# Designing a nanobody against a Butyricicoccus DUF3783 protein

A surface that mixes charged and nonpolar side chains poses a chemical problem: a binder must cover the nonpolar groups without leaving the charges stripped of water and unpaired. The target here, a DUF3783 domain-containing protein from Butyricicoccus, presents such a surface. Every effect on binding described below, like every structure, comes from computation rather than experiment.

Target sequence: MQVFLFHVPLKTEKQVAQLLRPYGISVRTISREQYTVPLGVLLGLRKAGRMLPSLGLEFAEPMLLMHGLPDDMVDAVLAQLKAAKISIDLKAITTPTNLEWNAMQMYAELRREREKFFANRK

Starting nanobody (VHH): QVQLVESVGGLVQPGDSLRLSCAASGPISSFRAMAWFRQVPGKEREFVSHITRSGNTFYADSVEGRFTISRDSAKRTVYLQMNTLAPEDTAAYYCAAARRPVLNPRWPGYYDSWGQGTLVTVSS

A model of the two together, with the target as the first chain:
Amino acid sequence: MQVFLFHVPLKTEKQVAQLLRPYGISVRTISREQYTVPLGVLLGLRKAGRMLPSLGLEFAEPMLLMHGLPDDMVDAVLAQLKAAKISIDLKAITTPTNLEWNAMQMYAELRREREKFFANRK
Amino acid sequence: QVQLVESVGGLVQPGDSLRLSCAASGPISSFRAMAWFRQVPGKEREFVSHITRSGNTFYADSVEGRFTISRDSAKRTVYLQMNTLAPEDTAAYYCAAARRPVLNPRWPGYYDSWGQGTLVTVSS
């Protein structure tokens, strides 16, 4: 059970790690230098192949990724973040499909989905 | 296809309580989460409350402490107990449900089943 954090302050990373430790959930911040590494490689599920060069670009907002959490653990993460008033809009659970993506692709997809959900309010 | 049908809402006075119910046409154990949203005409649909299959609850800041979401799997029903109602609570209230994990309770796109809505009016 793992949680990856992207573009969060060190203080927030430590807070999340401390909240999730009782559940056996490891927490790791992925630096912008690794944003072109496929998520499955970052999780140690696949060997690194031909890698795209890092662009060094930081996200405009934080992102959170959950891997290998059963449903009750997903619910626990969401409840802990809410109770601690930690706001991270961009969240995802790994799937066989998105494990082939890198963090840049995941970030873009989550922002596109958010825009889609709110586009009809006009 | 599971259909969701809200109870009749109503016209109430400030400070009153009202309980909404949402009946499902089939078992609700398959839903990962159920929720209430509300909408004032001309505004975007607003999150009110959310309950997961494991029983964890989430509330919008504007209703926390006044509203309570609950579910009864045997009756295939989710409830919204609304206490201390105020004119700003006037809206159409919608029941919603999701078969997938809801990572952002406030995002209506996570919910794949919706009721038709019921009007709650709090007079001023």
């Amino acid at each position: 059970m793992q949680v990856f954090l992207f573009h969060v302050p060190l203080k927030t990373e430590k807070q999340v790690a401390q909240l999730l430790r009782p559940y056996g959930i490891s927490v790791r911040t992925i630096s912008r230098e690794q944003y072109t590494v496929p998520l499955g490689v970052l999780l140690g599920l696949r060997k690194a192949g031909r890698m795209l060069p890092s662009l060094g670009l930081e996200f405009a907002e934080p992102m959170l990724l959950m891997h290998g959490l059963p449903d009750d653990m997903v619910d626990a993460v969401l409840a802990q973040l809410k109770a601690a008033k930690i706001s991270i809009d961009l969240k995802a659970i790994t799937t066989p499909t998105n494990l082939e993506w890198n963090a840049m692709q995941m970030y873009a997809e989550l922002r596109r989905e958010r825009e889609k959900f709110f586009a009809n309010r006009k | 296809q599971v259909q969701l049908v809200e109870s009749v809402g109503g016209l109430v006075q400030p400070g009153d309580s009202l309980r909404l119910s949402c009946a499902a046409s089939g078992p609700i154990s398959s839903f990962r989460a159920m929720a209430w949203f509300r909408q004032v005409p001309g505004k975007e649909r607003e999150f009110v409350s959310h309950i997961t299959r494991s029983g964890n609850t989430f509330y919008a800041d504007s209703v926390e402490g006044r509203f309570t979401i609950s579910r009864d799997s045997a009756k295939r029903t989710v409830y919204l107990q609304m206490n201390t109602l105020a004119p700003e609570d006037t809206a159409a209230y919608y029941c919603a449900a999701a078969r997938r994990p809801v990572l952002n309770p406030r995002w209506p796109g996570y919910y794949d089943s919706w009721g038709q809505g019921t009007l709650v009016t709090v007079s001023s």

Both chains are numbered sequentially, without an antibody numbering scheme. The nanobody's CDR1 and CDR2 loops meet the target helix spanning Asp71 to Lys82, while CDR3 reaches the strand around Lys91 and the helix bearing Phe117. Each variant is made from the best design so far, the incumbent, and replaces it only if predicted to be better.

1. L103E/P108Y changes two CDR3 residues. Leu103 rests on target Met66, Lys91, Ala92 and Ile93, with a backbone hydrogen bond to Lys91, while Pro108 grazes target Phe118. The pair is predicted to be highly detrimental to binding. No reliable pose emerges. Burying a carboxylate in leucine's place is a plausible cause, though either mutation could be responsible.

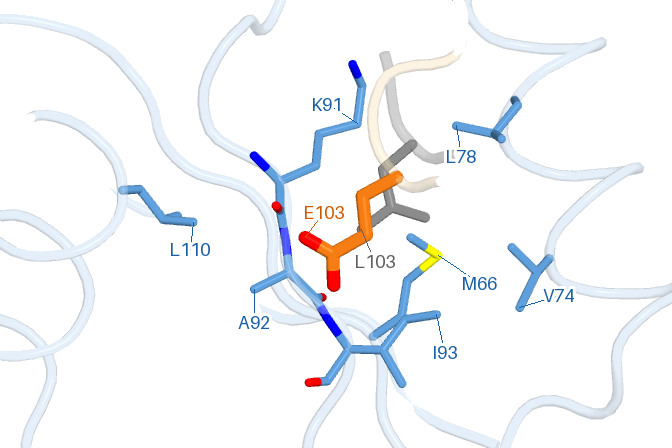
L103E overlaid on the earlier pose near target Met66, Lys91, Ala92 and Ile93, with the old side chain gray, the new one orange and target residues blue. Each close-up shows one of several predicted models, with close polar atoms joined by dashes; some don't hold up in repeat predictions, and the text doesn't count them.

2. L103I/Y110F replaces the same leucine with its isomer and removes the hydroxyl of Tyr110, which brushes target Lys91 and Phe117. Predicted binding is weaker than the incumbent's. The complex cannot be placed with confidence. Isoleucine branches closer to the backbone and may fit the strand poorly, but its effect is not isolated.

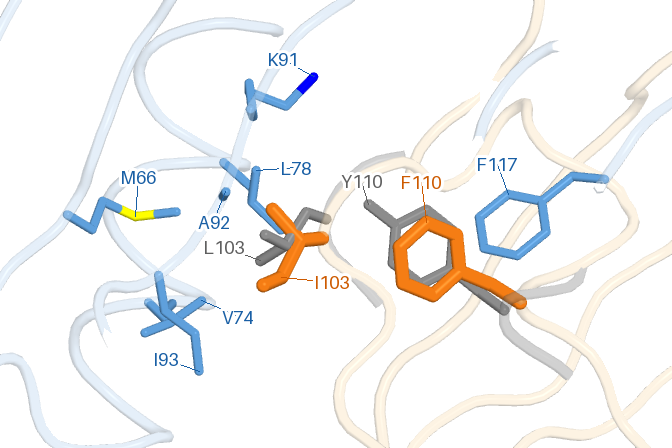
L103I/Y110F with target Met66, Lys91, Ile93 and Phe117.

3. N104K replaces an asparagine that hydrogen-bonds to target Lys91 and the backbone of target Asp89. With this mutation, the modelled hold on the target loosens greatly. The new contacts are uncertain, but lysine probably cannot reproduce the short amide's bonds, and it would bring a positive charge near Lys91.

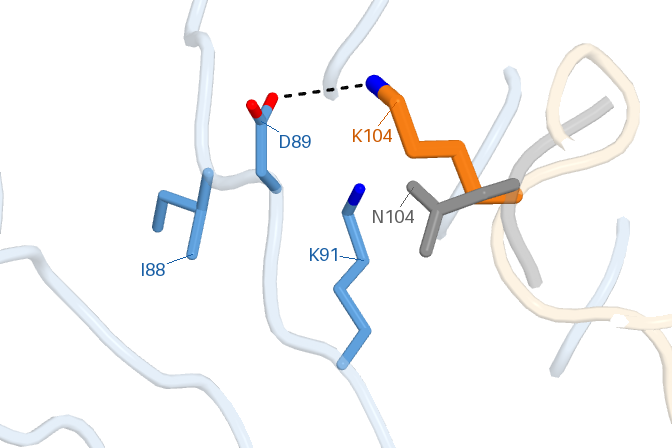
N104K with target Ile88, Asp89 and Lys91.

4. Y110D puts a small acid where tyrosine lightly touches target Lys91 and Phe117. All told, the variant is expected to bind more weakly. It has no dependable pose. Since the original contact is so slight, the ring may serve partly to support CDR3 itself.

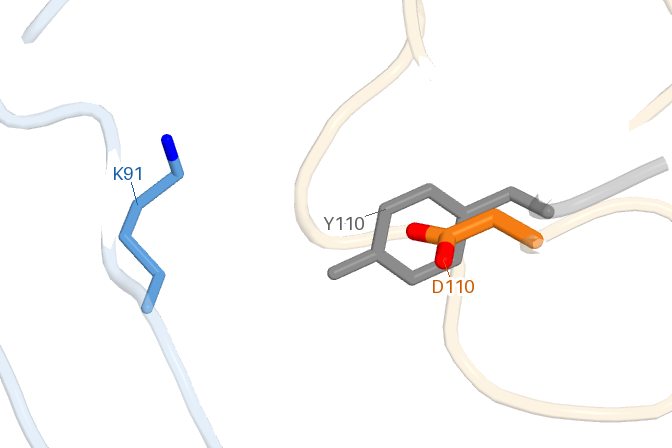
Y110D with target Lys91.

5. T52S/N104G trims Thr52, which lies against target Asp75, and removes the Asn104 side chain from beside target Asp89 and Lys91. Predicted affinity goes down sharply. The binding geometry is unresolved. Loss of the amide's hydrogen bonds would agree with variant 3, although T52S may contribute.

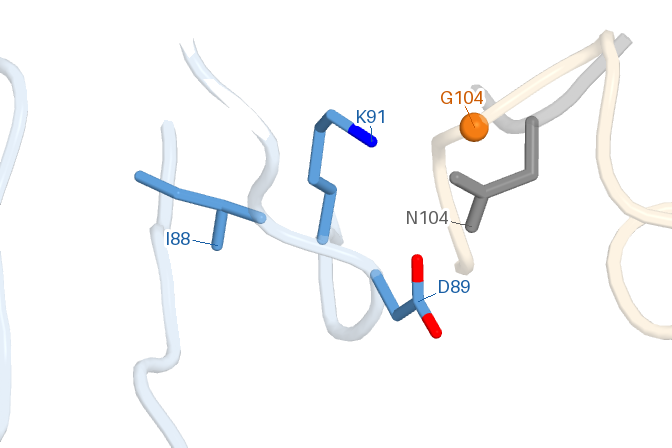
N104G with target Ile88, Asp89 and Lys91.

6. L103I/G109L alters the leucine on the target strand and enlarges Gly109, which just reaches target Phe117. This binder is a far weaker predicted hit than the incumbent. No trustworthy pose results. Both Ile103 variants fare poorly, suggesting that shape matters there, but each carries a second mutation.

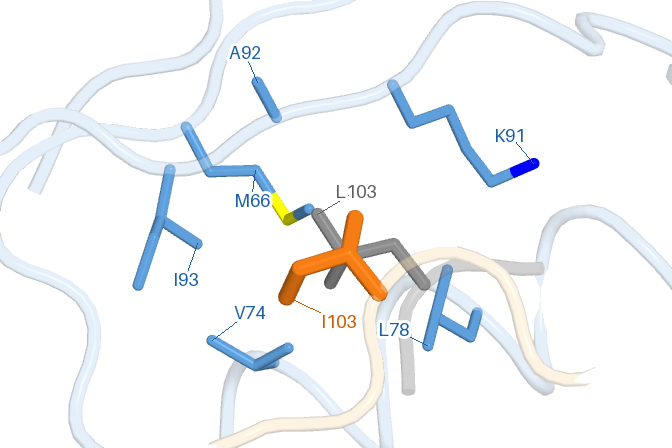
L103I with target Met66, Lys91, Ala92 and Ile93.

7. N56D/F58R introduces two charges into CDR2. Asn56 skims target Asp75 and Ala76, and Phe58 covers target Leu78, Ala79 and Lys82. Applied to this binder, the mutations are predicted to harm binding. The pose is uncertain, but repulsion is plausible, since Asp56 would approach target Asp75 and Arg58 would approach target Lys82.

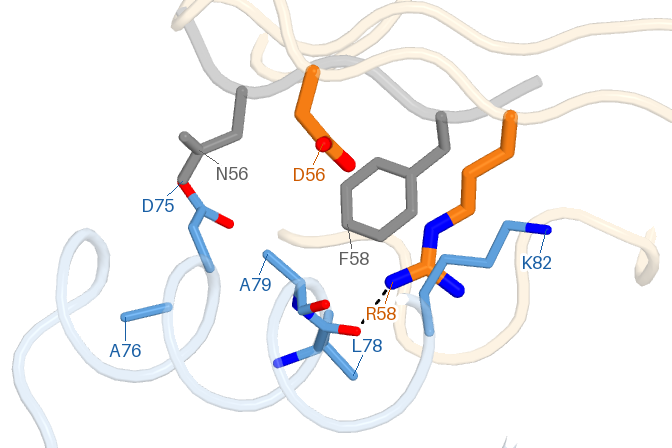
N56D/F58R with target Asp75, Ala76, Leu78, Ala79 and Lys82.

8. F58M/Y59E replaces the same phenylalanine along with Tyr59, which has only marginal contact with target Lys82. Computed binding is about on par with the incumbent's, so neither mutation is kept. Met58 packs only against Lys82, Glu59 remains marginal, and binder Pro108 gains contact with target Arg121. That gain may offset the reduced coverage of the helix.

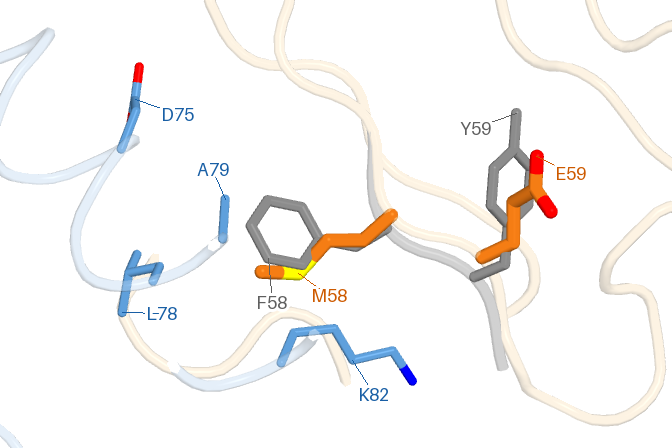
F58M/Y59E with target Asp75, Leu78, Ala79 and Lys82.

9. R32K/P105E changes Arg32 in CDR1, which lies against target Asp71 in a salt bridge, and Pro105 in CDR3, which has no persistent target contact. The modelled hold tightens, and this variant becomes the incumbent. Lys32 preserves the Asp71 contacts, while Glu105 adds a salt bridge to target Lys82. The new ion pair is an attractive explanation, though the two mutations are not separated here.

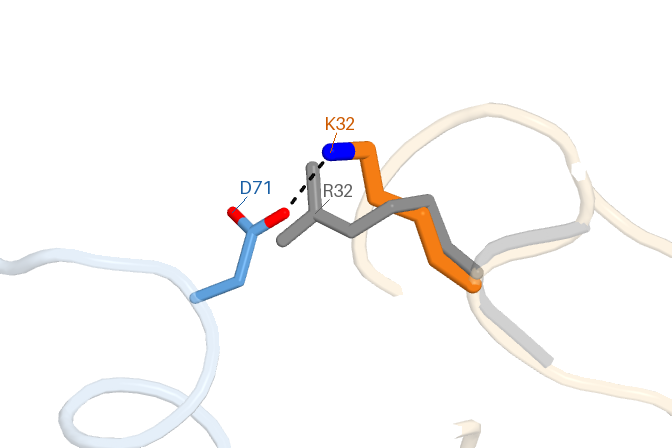
R32K with target Asp71.

10. W107G removes the CDR3 indole that nestles against target Asp89, Arg114, Phe117 and Phe118. The variant is expected to bind much more weakly. It yields no convincing pose, probably because glycine offers nothing to replace a broad ring linking a target loop and helix.

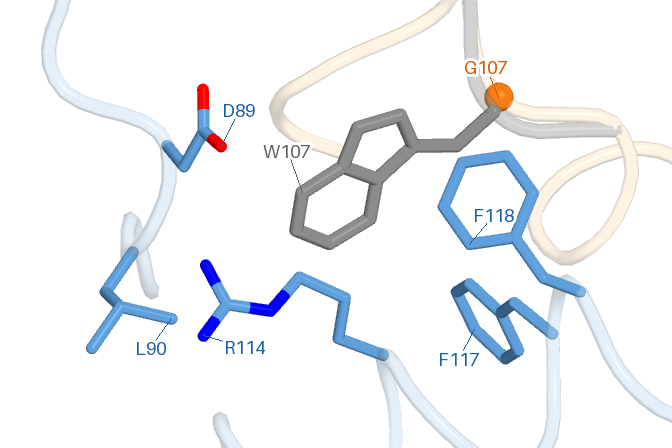
W107G overlaid on the earlier pose, with target Asp89, Arg114, Phe117 and Phe118.

11. Y110W enlarges Tyr110, which in this incumbent rests against target Phe117. Predicted affinity goes down. Trp110 also rests against Phe117, so the contacts do not explain the loss.

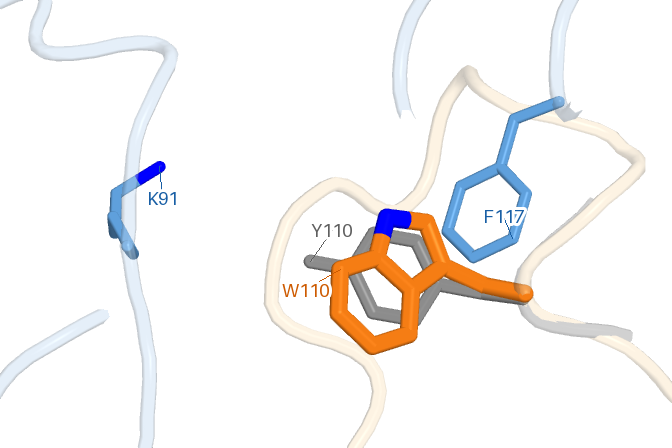
Y110W with target Lys91 and Phe117.

12. R53W/F58Y changes Arg53, a CDR2 salt-bridge partner of target Asp71, and Phe58, now against target Ala79 and Lys82. The result is a predicted hit comparable to the incumbent, which stays. Trp53 finds no lasting contact, while Tyr58 leans on Lys82 and hydrogen-bonds to the Ala79 backbone. The added bond may compensate for the lost bridge.

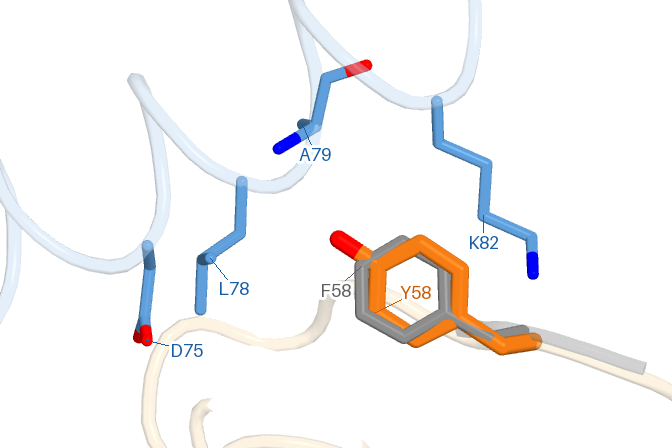
F58Y with target Asp75, Leu78, Ala79 and Lys82.

13. P108D replaces a proline that only grazes target Phe118 and Arg121. The mutation is predicted to be severely detrimental to binding. No reliable complex is obtained. Proline restricts the backbone, so its role may be to position the neighbouring Trp107, although the added charge could also be at fault.

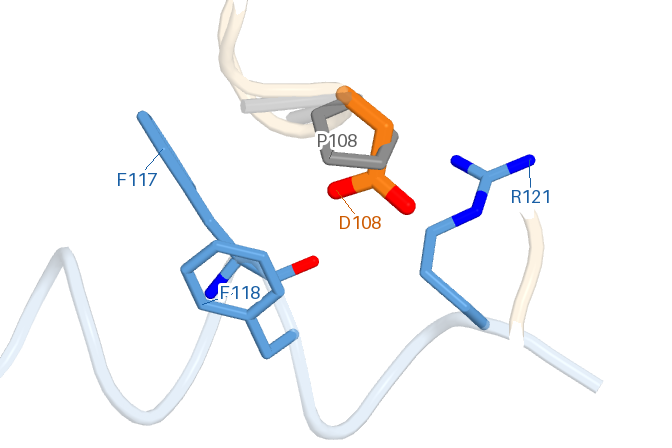
P108D overlaid on the earlier pose, with target Phe117, Phe118 and Arg121.

14. R53G/F58L removes the arginine paired with target Asp71 and shrinks the residue covering target Ala79 and Lys82. Computed binding is far weaker than the incumbent's. Gly53 makes no stable contact, Leu58 retains only Lys82, and binder Trp107 loses its packing against target Phe118. Variants 8 and 12 tolerate similar local losses separately, so perhaps the combination is too costly, or glycine makes CDR2 too flexible.

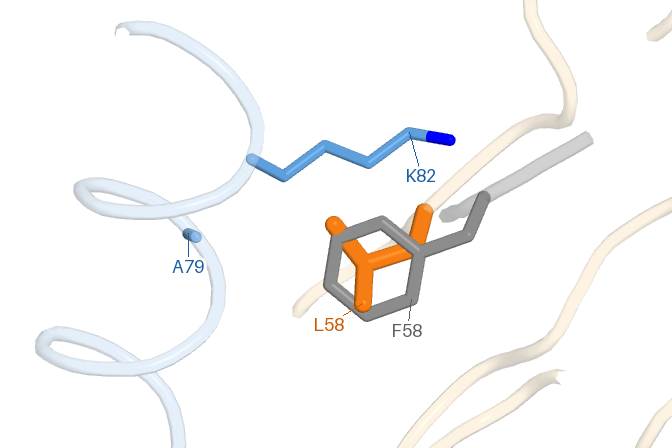
F58L with target Ala79 and Lys82.

15. N56Y puts an aromatic ring where asparagine scarcely reaches target Asp75, Ala76 and Ala79. With this mutation, the predicted hold tightens, and Tyr56 is carried forward. It packs against all of these residues, and binder Phe58 regains target Leu78. The small alanines probably leave room for a ring to lie along the helix.

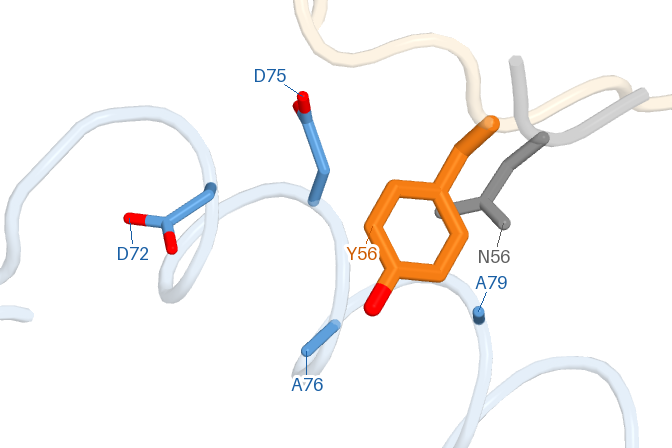
N56Y with target Asp72, Asp75, Ala76 and Ala79.

16. K32R/G109E restores arginine in place of the lysine paired with target Asp71 and adds an acid at Gly109, which brushes target Phe117. All told, the variant is expected to bind more strongly, and it becomes the incumbent. Arg32 forms salt bridges with target Asp71 and Asp75 and hydrogen-bonds to the Asp71 backbone. Glu109 packs against target Phe117 and Arg121, forming a salt bridge with the latter. Together these gains appear to outweigh the packing lost by binder Glu44, Leu103 and Tyr110 against target Arg121, Met66 and Phe117, respectively.

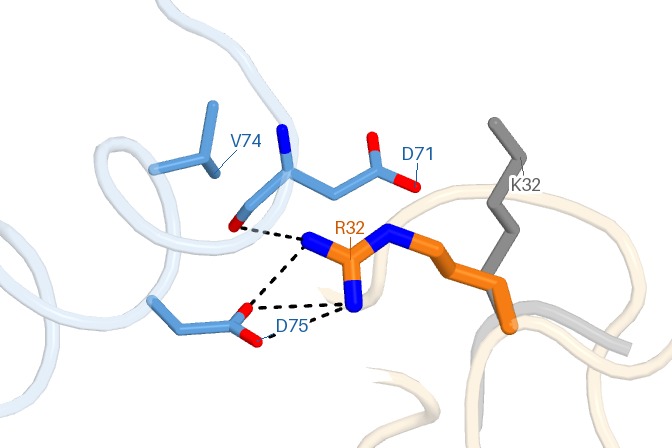
K32R with target Asp71, Val74 and Asp75.

17. E105Q neutralizes the glutamate that lies against target Lys82 in a salt bridge. Predicted affinity goes down, so Glu105 stays. Gln105 merely grazes target Leu78. Binder Phe58 picks up contact with Lys82, and binder Arg32 loses its bond to the target Asp71 backbone. Because glutamine is nearly the same size as glutamate, the charge is probably what matters.

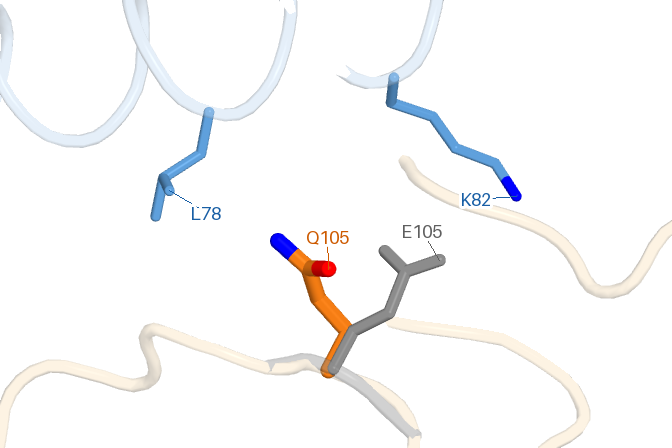
E105Q with target Leu78 and Lys82.

The best design is variant 16, which differs from the start by N56Y/P105E/G109E, position 32 having returned to arginine. Its interface is confidently modelled, and its predicted binding is far better than that of the starting nanobody.

Final sequence: QVQLVESVGGLVQPGDSLRLSCAASGPISSFRAMAWFRQVPGKEREFVSHITRSGYTFYADSVEGRFTISRDSAKRTVYLQMNTLAPEDTAAYYCAAARRPVLNERWPEYYDSWGQGTLVTVSS

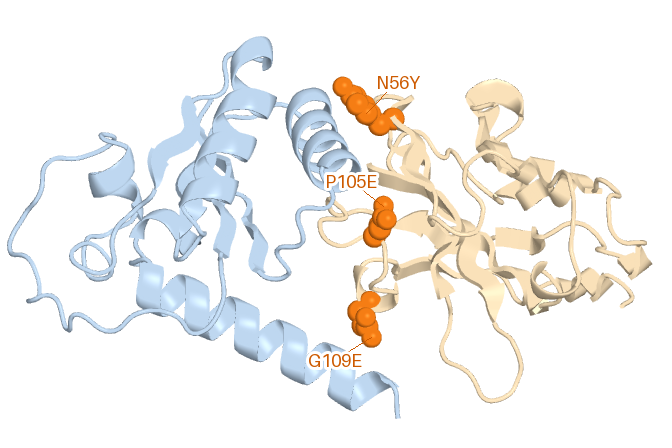
The final complex, with the target pale blue, the binder pale orange and the side chains of N56Y/P105E/G109E as orange spheres.

Against this target, the predictions favor conserving the centre of CDR3: leucine at 103 against the strand, a hydrogen-bonding asparagine at 104, tryptophan at 107 against the target's phenylalanines, proline at 108 and tyrosine at 110. Single mutations support each choice except Leu103, which is changed only in pairs. In CDR2, they favor tyrosine at 56 over the helix's alanines and a large uncharged residue at 58, where methionine and tyrosine are tolerated in double variants.

Around these contacts, the predictions favor complementary charges. Binder Arg32 and Arg53 face the acidic patch of target Asp71 and Asp75, while binder Glu105 and Glu109 face target Lys82 and Arg121. The models argue against glycine in place of contacting side chains, against new charges at 103, 104, 108 or 110, and against placing like charges opposite one another along the helix.